# Design review: an antibody Fv against a DUF6922 protein

This site on the DUF6922 domain-containing protein from Ignavibacteria poses a mixed chemical problem. Its helices and loops present hydrophobic side chains beside charged ones and exposed backbone, so an antibody must cover nonpolar surface without leaving polar groups buried and unpaired. Every structure here, and every gain, loss or tie, is computed rather than measured.

Target sequence: MNKLSEKQKKYFWDCNFDELNFEDHKKFILIRLLTFADFEGIKFILKNYSAKEVNDYINSKGAMTLTHNNLCFWQKLTKYDELWEK

Starting Fv: VH: QVQLVQSGAEVKKPGASVKVSCRASGYTFTRYSISWVRQAPGQGLEWMGWINPDNLKSDYSQKLQGRVTMTTDTSTNTVYMELRTLQSDDTAVYYCARHPQLLDPDDDSSGFDVWGQGTTVTVSS VL: DVVMTQSPLSLPVTLGQPASISCRSSQSLSDYPGYENLNWFQQGPGQSPRRLIYKGSKRSSGVPDRFSGSGSGTDFTLKISRVEAEDVGVYYCMQHEDLPFTFGGGTKVEIK

Folding the sequences together gives this model.
Amino acid sequence: MNKLSEKQKKYFWDCNFDELNFEDHKKFILIRLLTFADFEGIKFILKNYSAKEVNDYINSKGAMTLTHNNLCFWQKLTKYDELWEK
Amino acid sequence: QVQLVQSGAEVKKPGASVKVSCRASGYTFTRYSISWVRQAPGQGLEWMGWINPDNLKSDYSQKLQGRVTMTTDTSTNTVYMELRTLQSDDTAVYYCARHPQLLDPDDDSSGFDVWGQGTTVTVSS
Amino acid sequence: DVVMTQSPLSLPVTLGQPASISCRSSQSLSDYPGYENLNWFQQGPGQSPRRLIYKGSKRSSGVPDRFSGSGSGTDFTLKISRVEAEDVGVYYCMQHEDLPFTFGGGTKVEIK
């Protein structure tokens, strides 16, 4: 059972959205939502991921694949612990 | 057409430096990161590092940390790889290859779809 | 680092016959079933590598349909249904799940 809304289905165009499972595909979901970074995606990430998880990704493989603006946004956001539910 | 064109062959002595260029054309330069991969004579492929021309971040394999620098020039759509303090075991063909930064339905999104032609660097005394 | 192990290292094949190359990784390359961070490359003599397969099973544009990739997780296979003279060269798998990106040791395909 995935925690994603139908509004987010558009970001998973190359897989079977109904088969996505948060526990099994946590990294894949993170990568897609970080890349597109809409309001729903940002809320989902803050609720379901830790700042450490996100920071580790964006400073490694994420730095290779994210745009400048997107990287800067997430780097700043991971410094505010109060925003993250985990 | 999409292509990566590299600079010509180099012959160097131990202790010198080499700077190889990789010029991109036929696509939006800042939408792809560039990796460098080398291949010693008769050996396999070894990934060296990457540079993202949009966010200007780069990282290098731990083996090469401190000896390699990658830079970009967006005015010429060119990436440079400089390897310093050359030793004989740095003799290899050096390749650049691109990797997409964004997931795009029109791109196959996995990268390394386009490679440069390779640049032979020979280090001998 | 993710270790990529290819077998066989050398594969002499009769023209027109099938060939099969195995690649194993030290950790899962699967983001999602059918979304594998595994590429296959072909390198002809004196040439740059050419990507054949991406996402473990998808053929790159312009690659003949005699090439196919399969597998998931840690076990992957590249198959050539009918080897042609132009298929001579070294084949590499590469993972792009984690940095540093790593290649298998290569499989040299040659006509016997």
């Amino acid at each position: 059972m995935n925690k994603l809304s139908e509004k987010q289905k558009k970001y998973f165009w190359d897989c079977n959205f109904d088969e996505l499972n948060f526990e099994d595909h946590k990294k894949f979901i993170l990568i897609r939502l970080l890349t597109f970074a809409d309001f729903e995606g940002i809320k989902f990430i803050l609720k379901n991921y830790s700042a450490k998880e996100v920071n580790d990704y964006i400073n490694s493989k994420g730095a290779m694949t994210l745009t400048h603006n997107n990287l800067c946004f997430w780097q700043k956001l991971t410094k505010y612990d109060e925003l993250w539910e985990k | 057409q999409v292509q990566l064109v590299q600079s010509g062959a180099e012959v160097k002595k131990p202790g010198a430096s080499v700077k190889v260029s990789c010029r991109a054309s036929g696509y939006t330069f800042t939408r792809y990161s560039i990796s460098w991969v080398r291949q010693a004579p008769g050996q396999g492929l070894e990934w060296m590092g990457w540079i993202n021309p949009d966010n200007l971040k780069s990282d290098y394999s731990q083996k090469l940390q401190g000896r390699v620098t990658m830079t970009t020039d967006t005015s010429t759509n060119t990436v440079y790889m400089e390897l310093r303090t050359l030793q004989s075991d740095d003799t290899a063909v050096y390749y650049c290859a691109r990797h997409p930064q964004l997931l795009d339905p029109d791109d196959d999104s996995s990268g390394f779809d386009v490679w440069g032609q390779g640049t032979t660097v020979t280090v001998s005394s | 680092d993710v270790v990529m192990t290819q077998s066989p290292l050398s594969l002499p094949v009769t023209l027109g016959q099938p060939a099969s190359i195995s690649c194993r990784s030290s950790q899962s390359l699967s983001d999602y079933p059918g979304y594998e961070n595994l590429n296959w490359f072909q390198q002809g003599p004196g040439q740059s590598p050419r990507r054949l397969i991406y996402k473990g099973s998808k053929r790159s544009s312009g690659v003949p349909d005699r090439f196919s990739g399969s597998g998931s997780g840690t076990d992957f296979t590249l198959k050539i249904s009918r080897v042609e003279a132009e298929d001579v060269g070294v084949y590499y798998c590469m993972q792009h799940e984690d940095l540093p990106f790593t290649f298998g040791g290569g499989t040299k395909v040659e006509i016997k």

Numbering is sequential along each chain. Antibody residues are labelled heavy-chain or light-chain, and unlabelled residues belong to the target.

## 1. Light-chain positions 33 and 37

The first variant puts tyrosine in place of light-chain Pro33 and tryptophan in place of light-chain Asn37, which graze His25 and Lys61, respectively. Predicted association is strongly disfavored relative to the starting design, which remains the current lead. No reliable pose emerges, so contacts cannot explain the loss, though the larger rings may distort the loop.

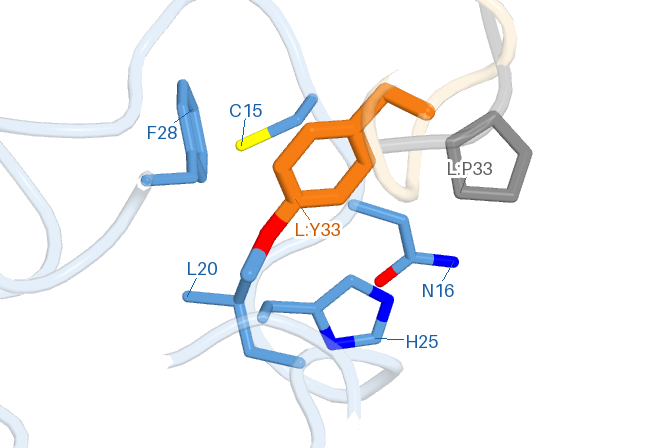
Tyrosine (orange) in place of light-chain Pro33 (gray), with target residues including His25 and Phe28 in blue. In every panel, a dashed line is a polar contact in that particular model; the text counts only contacts that most of the models share.

## 2. Heavy-chain 33 and light-chain 32

Aspartate goes in place of heavy-chain Ser33, which touches Met64 and hydrogen-bonds to its backbone. Isoleucine goes in place of light-chain Tyr32, which lies against Cys15, Glu19, Leu20, His25 and Phe28 and hydrogen-bonds to Glu19 and the Asn16 backbone. This variant is predicted to bind less tightly than the current lead. Its pose is uncertain, and neither substitution can be singled out.

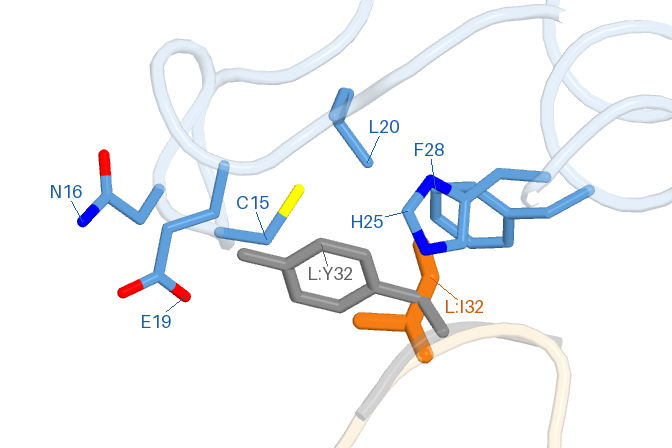
Isoleucine in place of light-chain Tyr32, with target Cys15, Asn16, Glu19, Leu20, His25 and Phe28.

## 3. Heavy-chain positions 35 and 103

This variant has alanine in place of heavy-chain Ser35, which brushes Met64, and proline in place of heavy-chain Leu103, which rests on Arg32. Computed affinity is preserved, and the pair is not adopted. Proline reaches Trp13, Arg32, Thr35 and Phe36, but lost heavy-chain packing around Ala63 and Met64 may offset that.

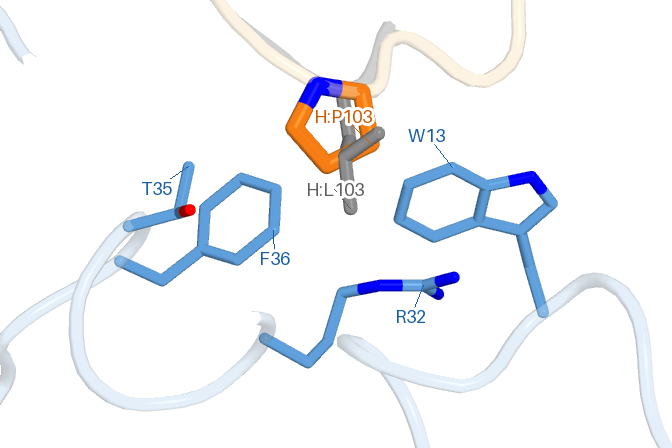
Proline in place of heavy-chain Leu103, with target Trp13, Arg32, Thr35 and Phe36.

## 4. Light-chain positions 31 and 96

Leucine goes in place of light-chain Asp31, which touches Phe28, and aspartate in place of light-chain His96, whose backbone hydrogen-bonds to Lys61. Predicted association is favored over the current lead, and both substitutions carry forward. Leucine spans Lys27, Phe28 and Ile31, while aspartate keeps the backbone bond. A nonpolar side chain plausibly suits that patch, and an acid may complement Lys61, but their contributions are not separated.

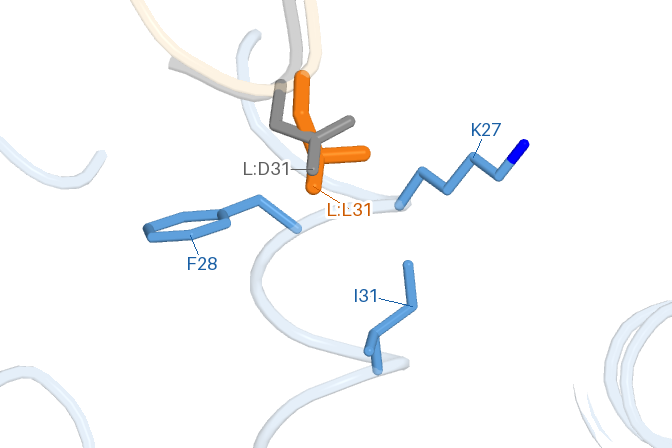
Leucine in place of light-chain Asp31, with target Lys27, Phe28 and Ile31.

## 5. Heavy-chain position 99

The sole substitution is tyrosine in place of heavy-chain His99, a CDR-H3 residue lying against Met64. The variant is predicted to bind more tightly and becomes the current lead. Tyrosine contacts Lys61, Met64 and Thr65 and hydrogen-bonds to Lys61, which light-chain Phe101 now also touches. The longer aromatic side chain probably helps by covering nonpolar surface while offering the lysine a polar partner.

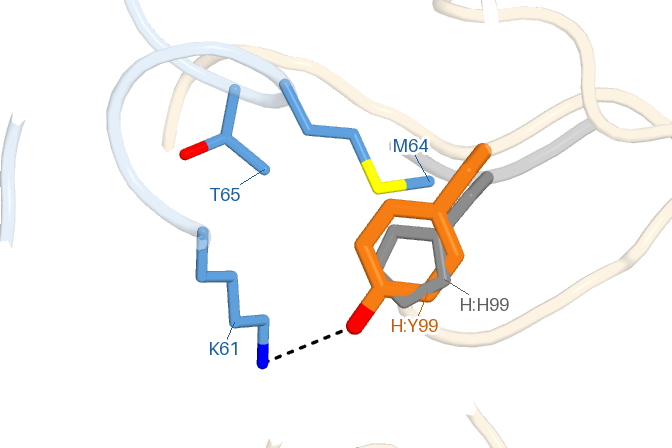
Tyrosine in place of heavy-chain His99, with target Lys61, Met64 and Thr65.

## 6. Heavy-chain positions 52 and 103

Serine goes in place of heavy-chain Asn52, which hydrogen-bonds to the backbone of Ala63, Met64 and Leu66. Tryptophan goes in place of heavy-chain Leu103, now against Trp13, Arg32 and Phe36. Modelled affinity holds, and the lead is unchanged. Serine makes no lasting contact, and tryptophan meets Ile31 and Arg32. A new bond from heavy-chain Gln101 to the Leu66 backbone may partly compensate.

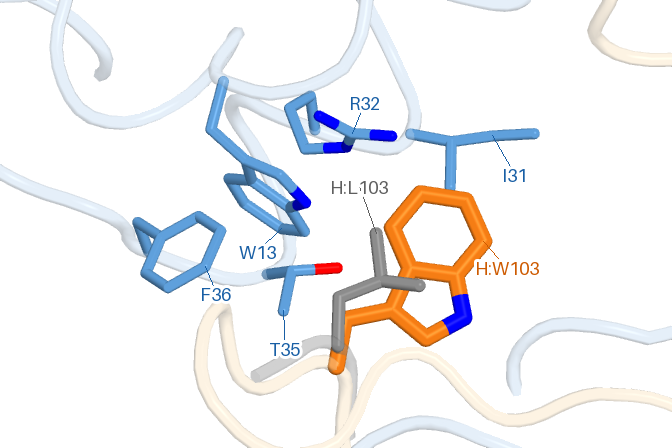
Tryptophan in place of heavy-chain Leu103, with target Trp13, Ile31, Arg32, Thr35 and Phe36.

## 7. Light-chain position 32

This variant has serine in place of light-chain Tyr32, which covers Cys15, Leu20, His25 and Phe28 and bonds to the Asn16 backbone. Predicted association is on par with the current lead, which stays. Serine touches only Phe28, and light-chain Leu31 loses Lys27 and Ile31. Light-chain Pro33 settles against Glu19 and His25, perhaps making up for the missing ring.

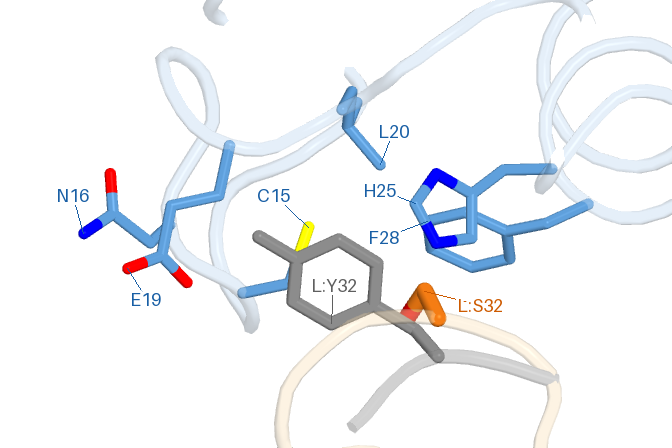
Serine in place of light-chain Tyr32, with target residues including Glu19, His25 and Phe28.

## 8. Light-chain positions 98 and 101

Tyrosine goes in place of light-chain Asp98, a salt-bridge partner of Lys27, and tryptophan in place of light-chain Phe101, which contacts Lys61 and Met64. The variant is expected to bind less tightly than the current lead and is dropped. Tyrosine only skims Lys27, and tryptophan keeps Met64 but loses Lys61, as does light-chain Leu99. Poorer packing around Lys61 may contribute, possibly along with the lost charge pair.

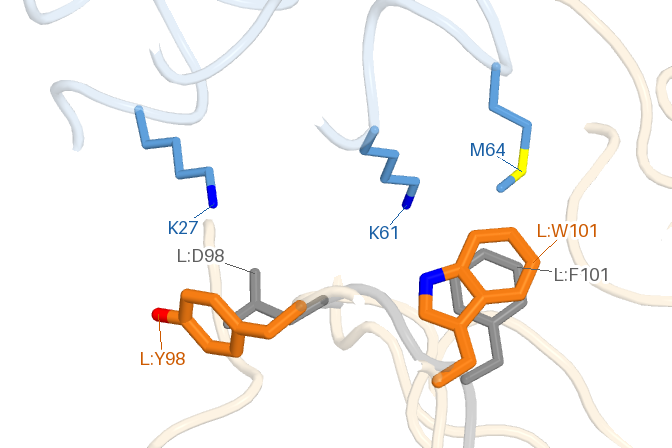
Tryptophan in place of light-chain Phe101 and tyrosine in place of light-chain Asp98, with target Lys27, Lys61 and Met64.

## 9. Heavy-chain 103 and light-chain 98

Glutamine goes in place of heavy-chain Leu103, which touches Trp13, Arg32 and Phe36, and glycine in place of light-chain Asp98, which pairs with Lys27. Predicted affinity is maintained, and neither is kept. Glutamine meets Thr67, glycine has no stable contact, and heavy-chain Pro105 picks up Tyr11 and Phe36. The salt bridge appears dispensable, at least in this combination.

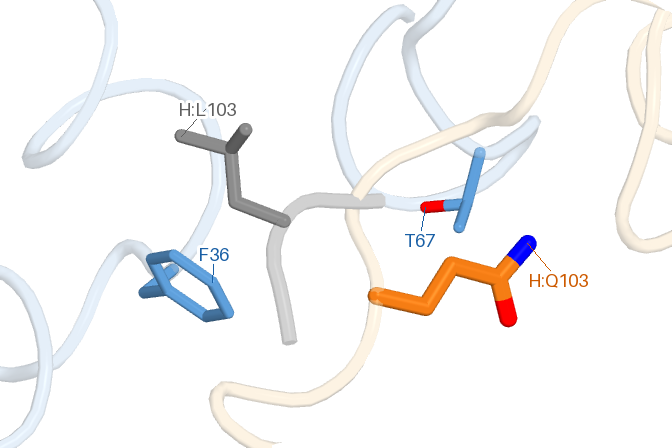
Glutamine in place of heavy-chain Leu103, with target Phe36 and Thr67 and the earlier binder overlaid on the new pose.

## 10. Heavy-chain 33 and light-chain 96

Aspartate again goes in place of heavy-chain Ser33, which bonds to the Met64 backbone, now with asparagine in place of light-chain Asp96, whose backbone bonds to Lys61. Computed association is disfavored, so the current lead stands. Asparagine keeps its bond, while aspartate touches Met64 without one, and heavy-chain Asn52 loses its bond to Ala63. Both variants with this aspartate fare worse, suggesting a cost for burying charge beside Met64, though neither isolates it.

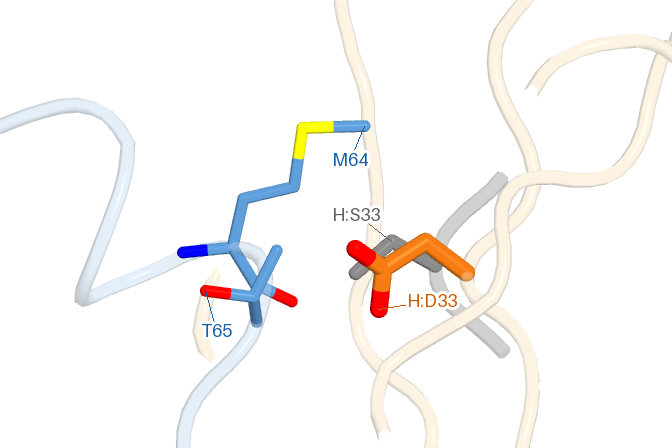
Aspartate in place of heavy-chain Ser33, with target Met64 and Thr65.

## 11. Light-chain positions 32 and 99

Methionine goes in place of light-chain Tyr32, on the patch around Phe28, and glutamine in place of light-chain Leu99, which rests on Ser60 and Lys61. The variant is predicted to bind less tightly than the current lead and is set aside. Methionine retains the packing but not the Asn16 bond, and glutamine makes only glancing contacts. Since serine is tolerated at light-chain 32, losing the leucine is the likelier cause.

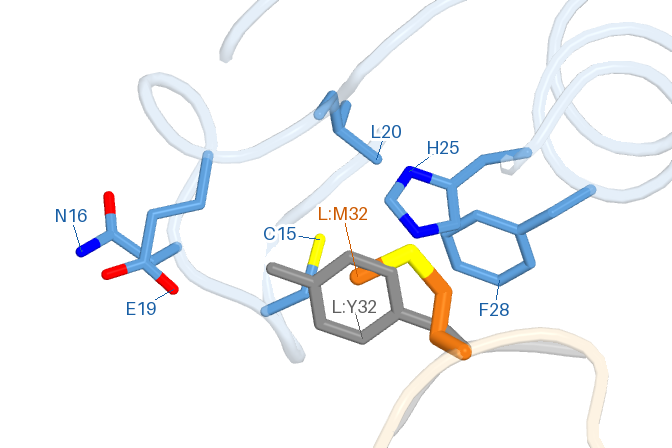
Methionine in place of light-chain Tyr32, with target residues including Cys15, Asn16 and Phe28.

## 12. Heavy-chain positions 33 and 50

Tyrosine goes in place of heavy-chain Ser33, beside Met64, and methionine in place of heavy-chain Trp50, which covers Ala63 and Met64. Predicted affinity falls sharply, and the pair is discarded. Both new residues touch Met64, and tyrosine bonds to the Ala63 and Met64 backbone, but heavy-chain Asn52 loses its backbone bonds. Their loss is tolerated in variant 6, so crowding or the missing tryptophan ring may matter more.

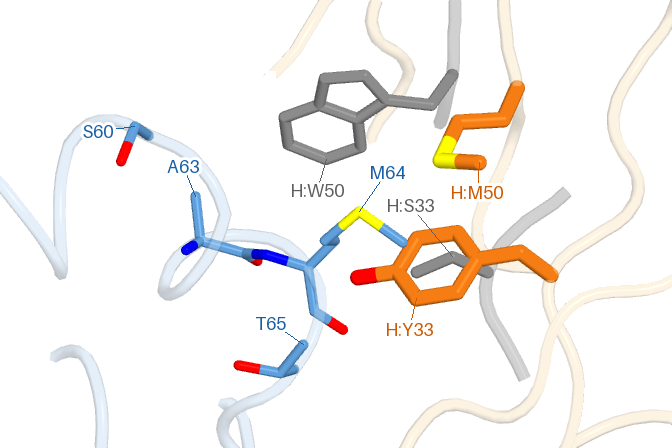
Tyrosine in place of heavy-chain Ser33 and methionine in place of heavy-chain Trp50, with target Ser60, Ala63, Met64 and Thr65.

## 13. Heavy-chain 55 and light-chain 35

Proline goes in place of heavy-chain Asn55, which bonds to the Ala63 and Leu66 backbone and touches His68 and Leu71. Tryptophan goes in place of light-chain Tyr35, against Phe28. Modelled association is level with the current lead, which is retained. Tryptophan keeps Phe28, proline keeps only His68, and neighboring backbone bonds disappear. A new bond from light-chain Asp98 to Ser60 does not fully explain the tie.

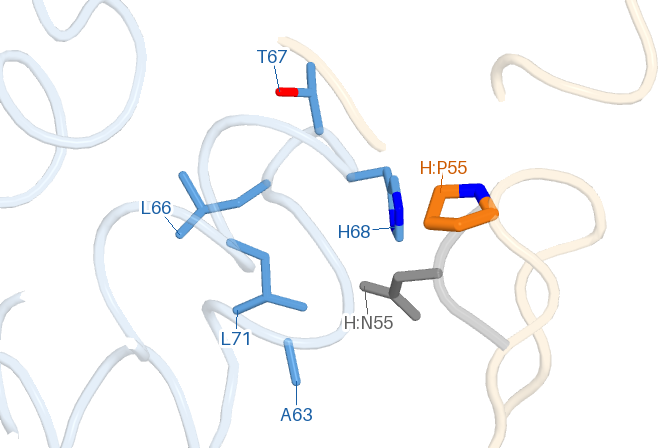
Proline in place of heavy-chain Asn55, with target Ala63, Leu66, Thr67, His68 and Leu71.

## 14. Heavy-chain positions 52 and 108

Valine goes in place of heavy-chain Asn52, the backbone partner of Ala63, Met64 and Leu66, and phenylalanine in place of heavy-chain Asp108, near the like-charged Asp14. The variant is predicted to bind about as tightly as the current lead and is not adopted. Valine touches Met64 and phenylalanine meets Trp13. Reduced repulsion and new contacts may balance the lost hydrogen bonds.

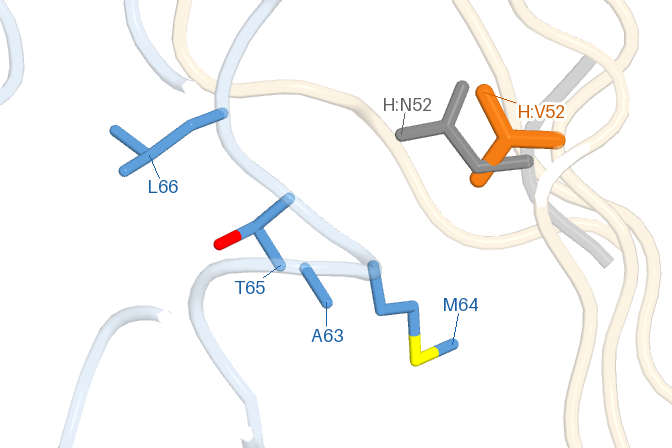
Valine in place of heavy-chain Asn52, with target Ala63, Met64, Thr65 and Leu66.

## 15. Heavy-chain 103 and light-chain 32

Aspartate goes in place of heavy-chain Leu103, against Trp13, Arg32 and Phe36, and serine in place of light-chain Tyr32, on the Phe28 patch. Computed affinity is preserved, and the lead stays. Aspartate only grazes the target, serine keeps Phe28, and light-chain Pro33 again reaches His25. Both positions seem permissive.

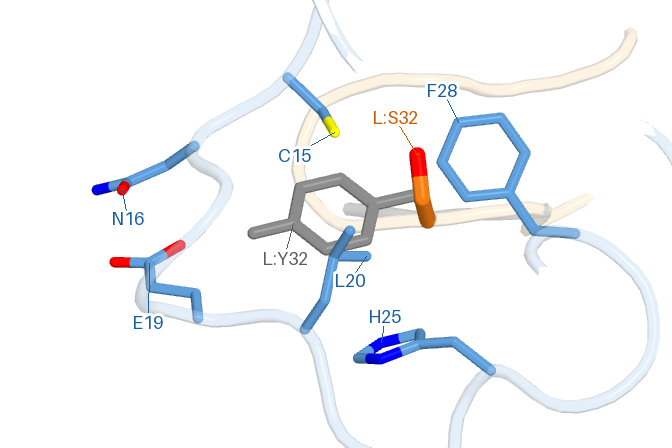
Serine in place of light-chain Tyr32, with target residues including Leu20, His25 and Phe28.

## 16. Heavy-chain positions 35 and 100

Alanine goes in place of heavy-chain Ser35 and asparagine in place of heavy-chain Pro100, which brush Met64 and Thr65, respectively. Predicted association is favored over the current lead, and both carry forward. Neither new residue holds a target contact, so the effect is probably indirect, perhaps through a reshaped CDR-H3. Heavy-chain Phe112 and light-chain Leu99 now reach Met64, heavy-chain Leu103 trades Trp13 for Thr35, and heavy-chain Asp108 no longer sits near Asp14. Neither substitution is tested alone.

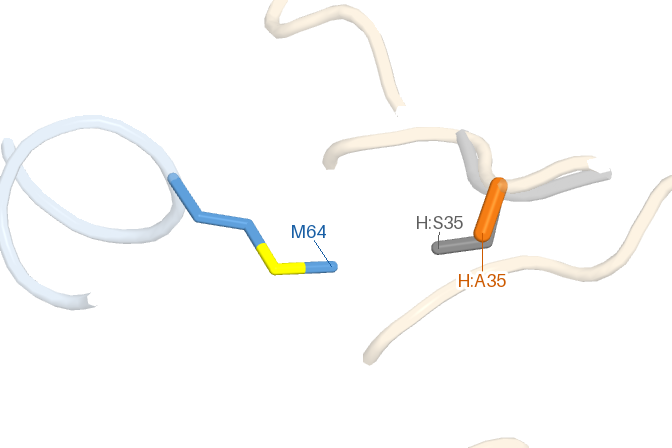
Alanine in place of heavy-chain Ser35, with target Met64.

## 17. Heavy-chain position 102

Serine goes in place of heavy-chain Leu102, which has no persistent target contact in the current lead. The variant is expected to bind about as tightly and is not kept. Serine also stays clear of the target, which probably explains the tie, although light-chain Lys55 approaches the like-charged Arg32.

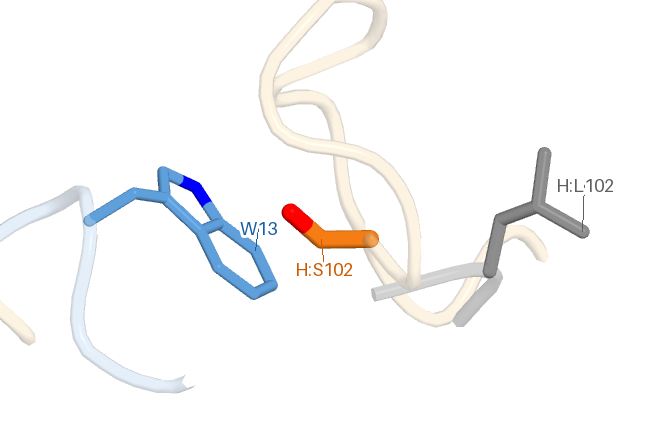
Serine in place of heavy-chain Leu102, with target Trp13.

## What the target wants

Variant 16 is the best design overall, with a confidently modelled interface and predicted binding far better than the start. It carries light-chain Leu31 and Asp96 together with heavy-chain Ala35, Tyr99 and Asn100.

Final Fv: VH: QVQLVQSGAEVKKPGASVKVSCRASGYTFTRYSIAWVRQAPGQGLEWMGWINPDNLKSDYSQKLQGRVTMTTDTSTNTVYMELRTLQSDDTAVYYCARYNQLLDPDDDSSGFDVWGQGTTVTVSS VL: DVVMTQSPLSLPVTLGQPASISCRSSQSLSLYPGYENLNWFQQGPGQSPRRLIYKGSKRSSGVPDRFSGSGSGTDFTLKISRVEAEDVGVYYCMQDEDLPFTFGGGTKVEIK

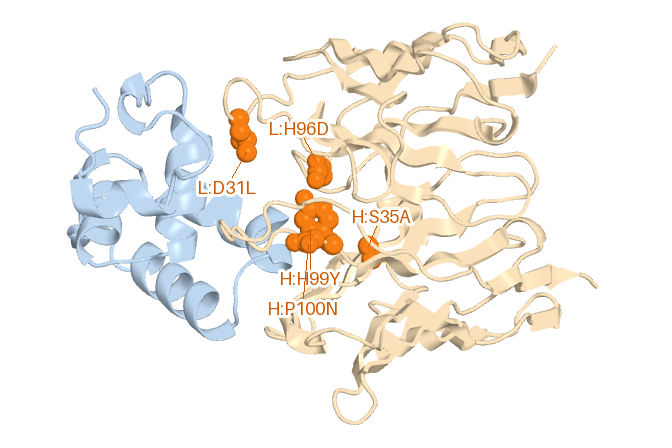
The final complex, with the target pale blue, the binder pale orange and side chains that differ from the start as orange spheres.

The predictions favor enclosing Met64 and the stem of Lys61 with aromatic and aliphatic side chains while giving the lysine's tip polar partners. Heavy-chain Tyr99 does both and is the only gain traced to a single substitution. Heavy-chain Trp50 and Phe112 and light-chain Leu99 and Phe101 complete that packing, beside the small, neutral heavy-chain Ser33. Light-chain Leu31, on the Phe28 patch, and light-chain Asp96 are favored as a pair, as are heavy-chain Ala35 and Asn100.

Extensive contact does not make a residue essential. Light-chain 32 accepts serine, and in combinations heavy-chain 103 accepts very different side chains, while the backbone bonds of heavy-chain Asn52 and Asn55 and the salt bridge of light-chain Asp98 can be traded away.

On the evidence of paired substitutions only, the predictions discourage an acid or a large ring at heavy-chain 33, removing the ring at heavy-chain 50, a polar residue at light-chain 99, a larger ring at light-chain 101, and bulky aromatics at light-chain 33 and 37 together.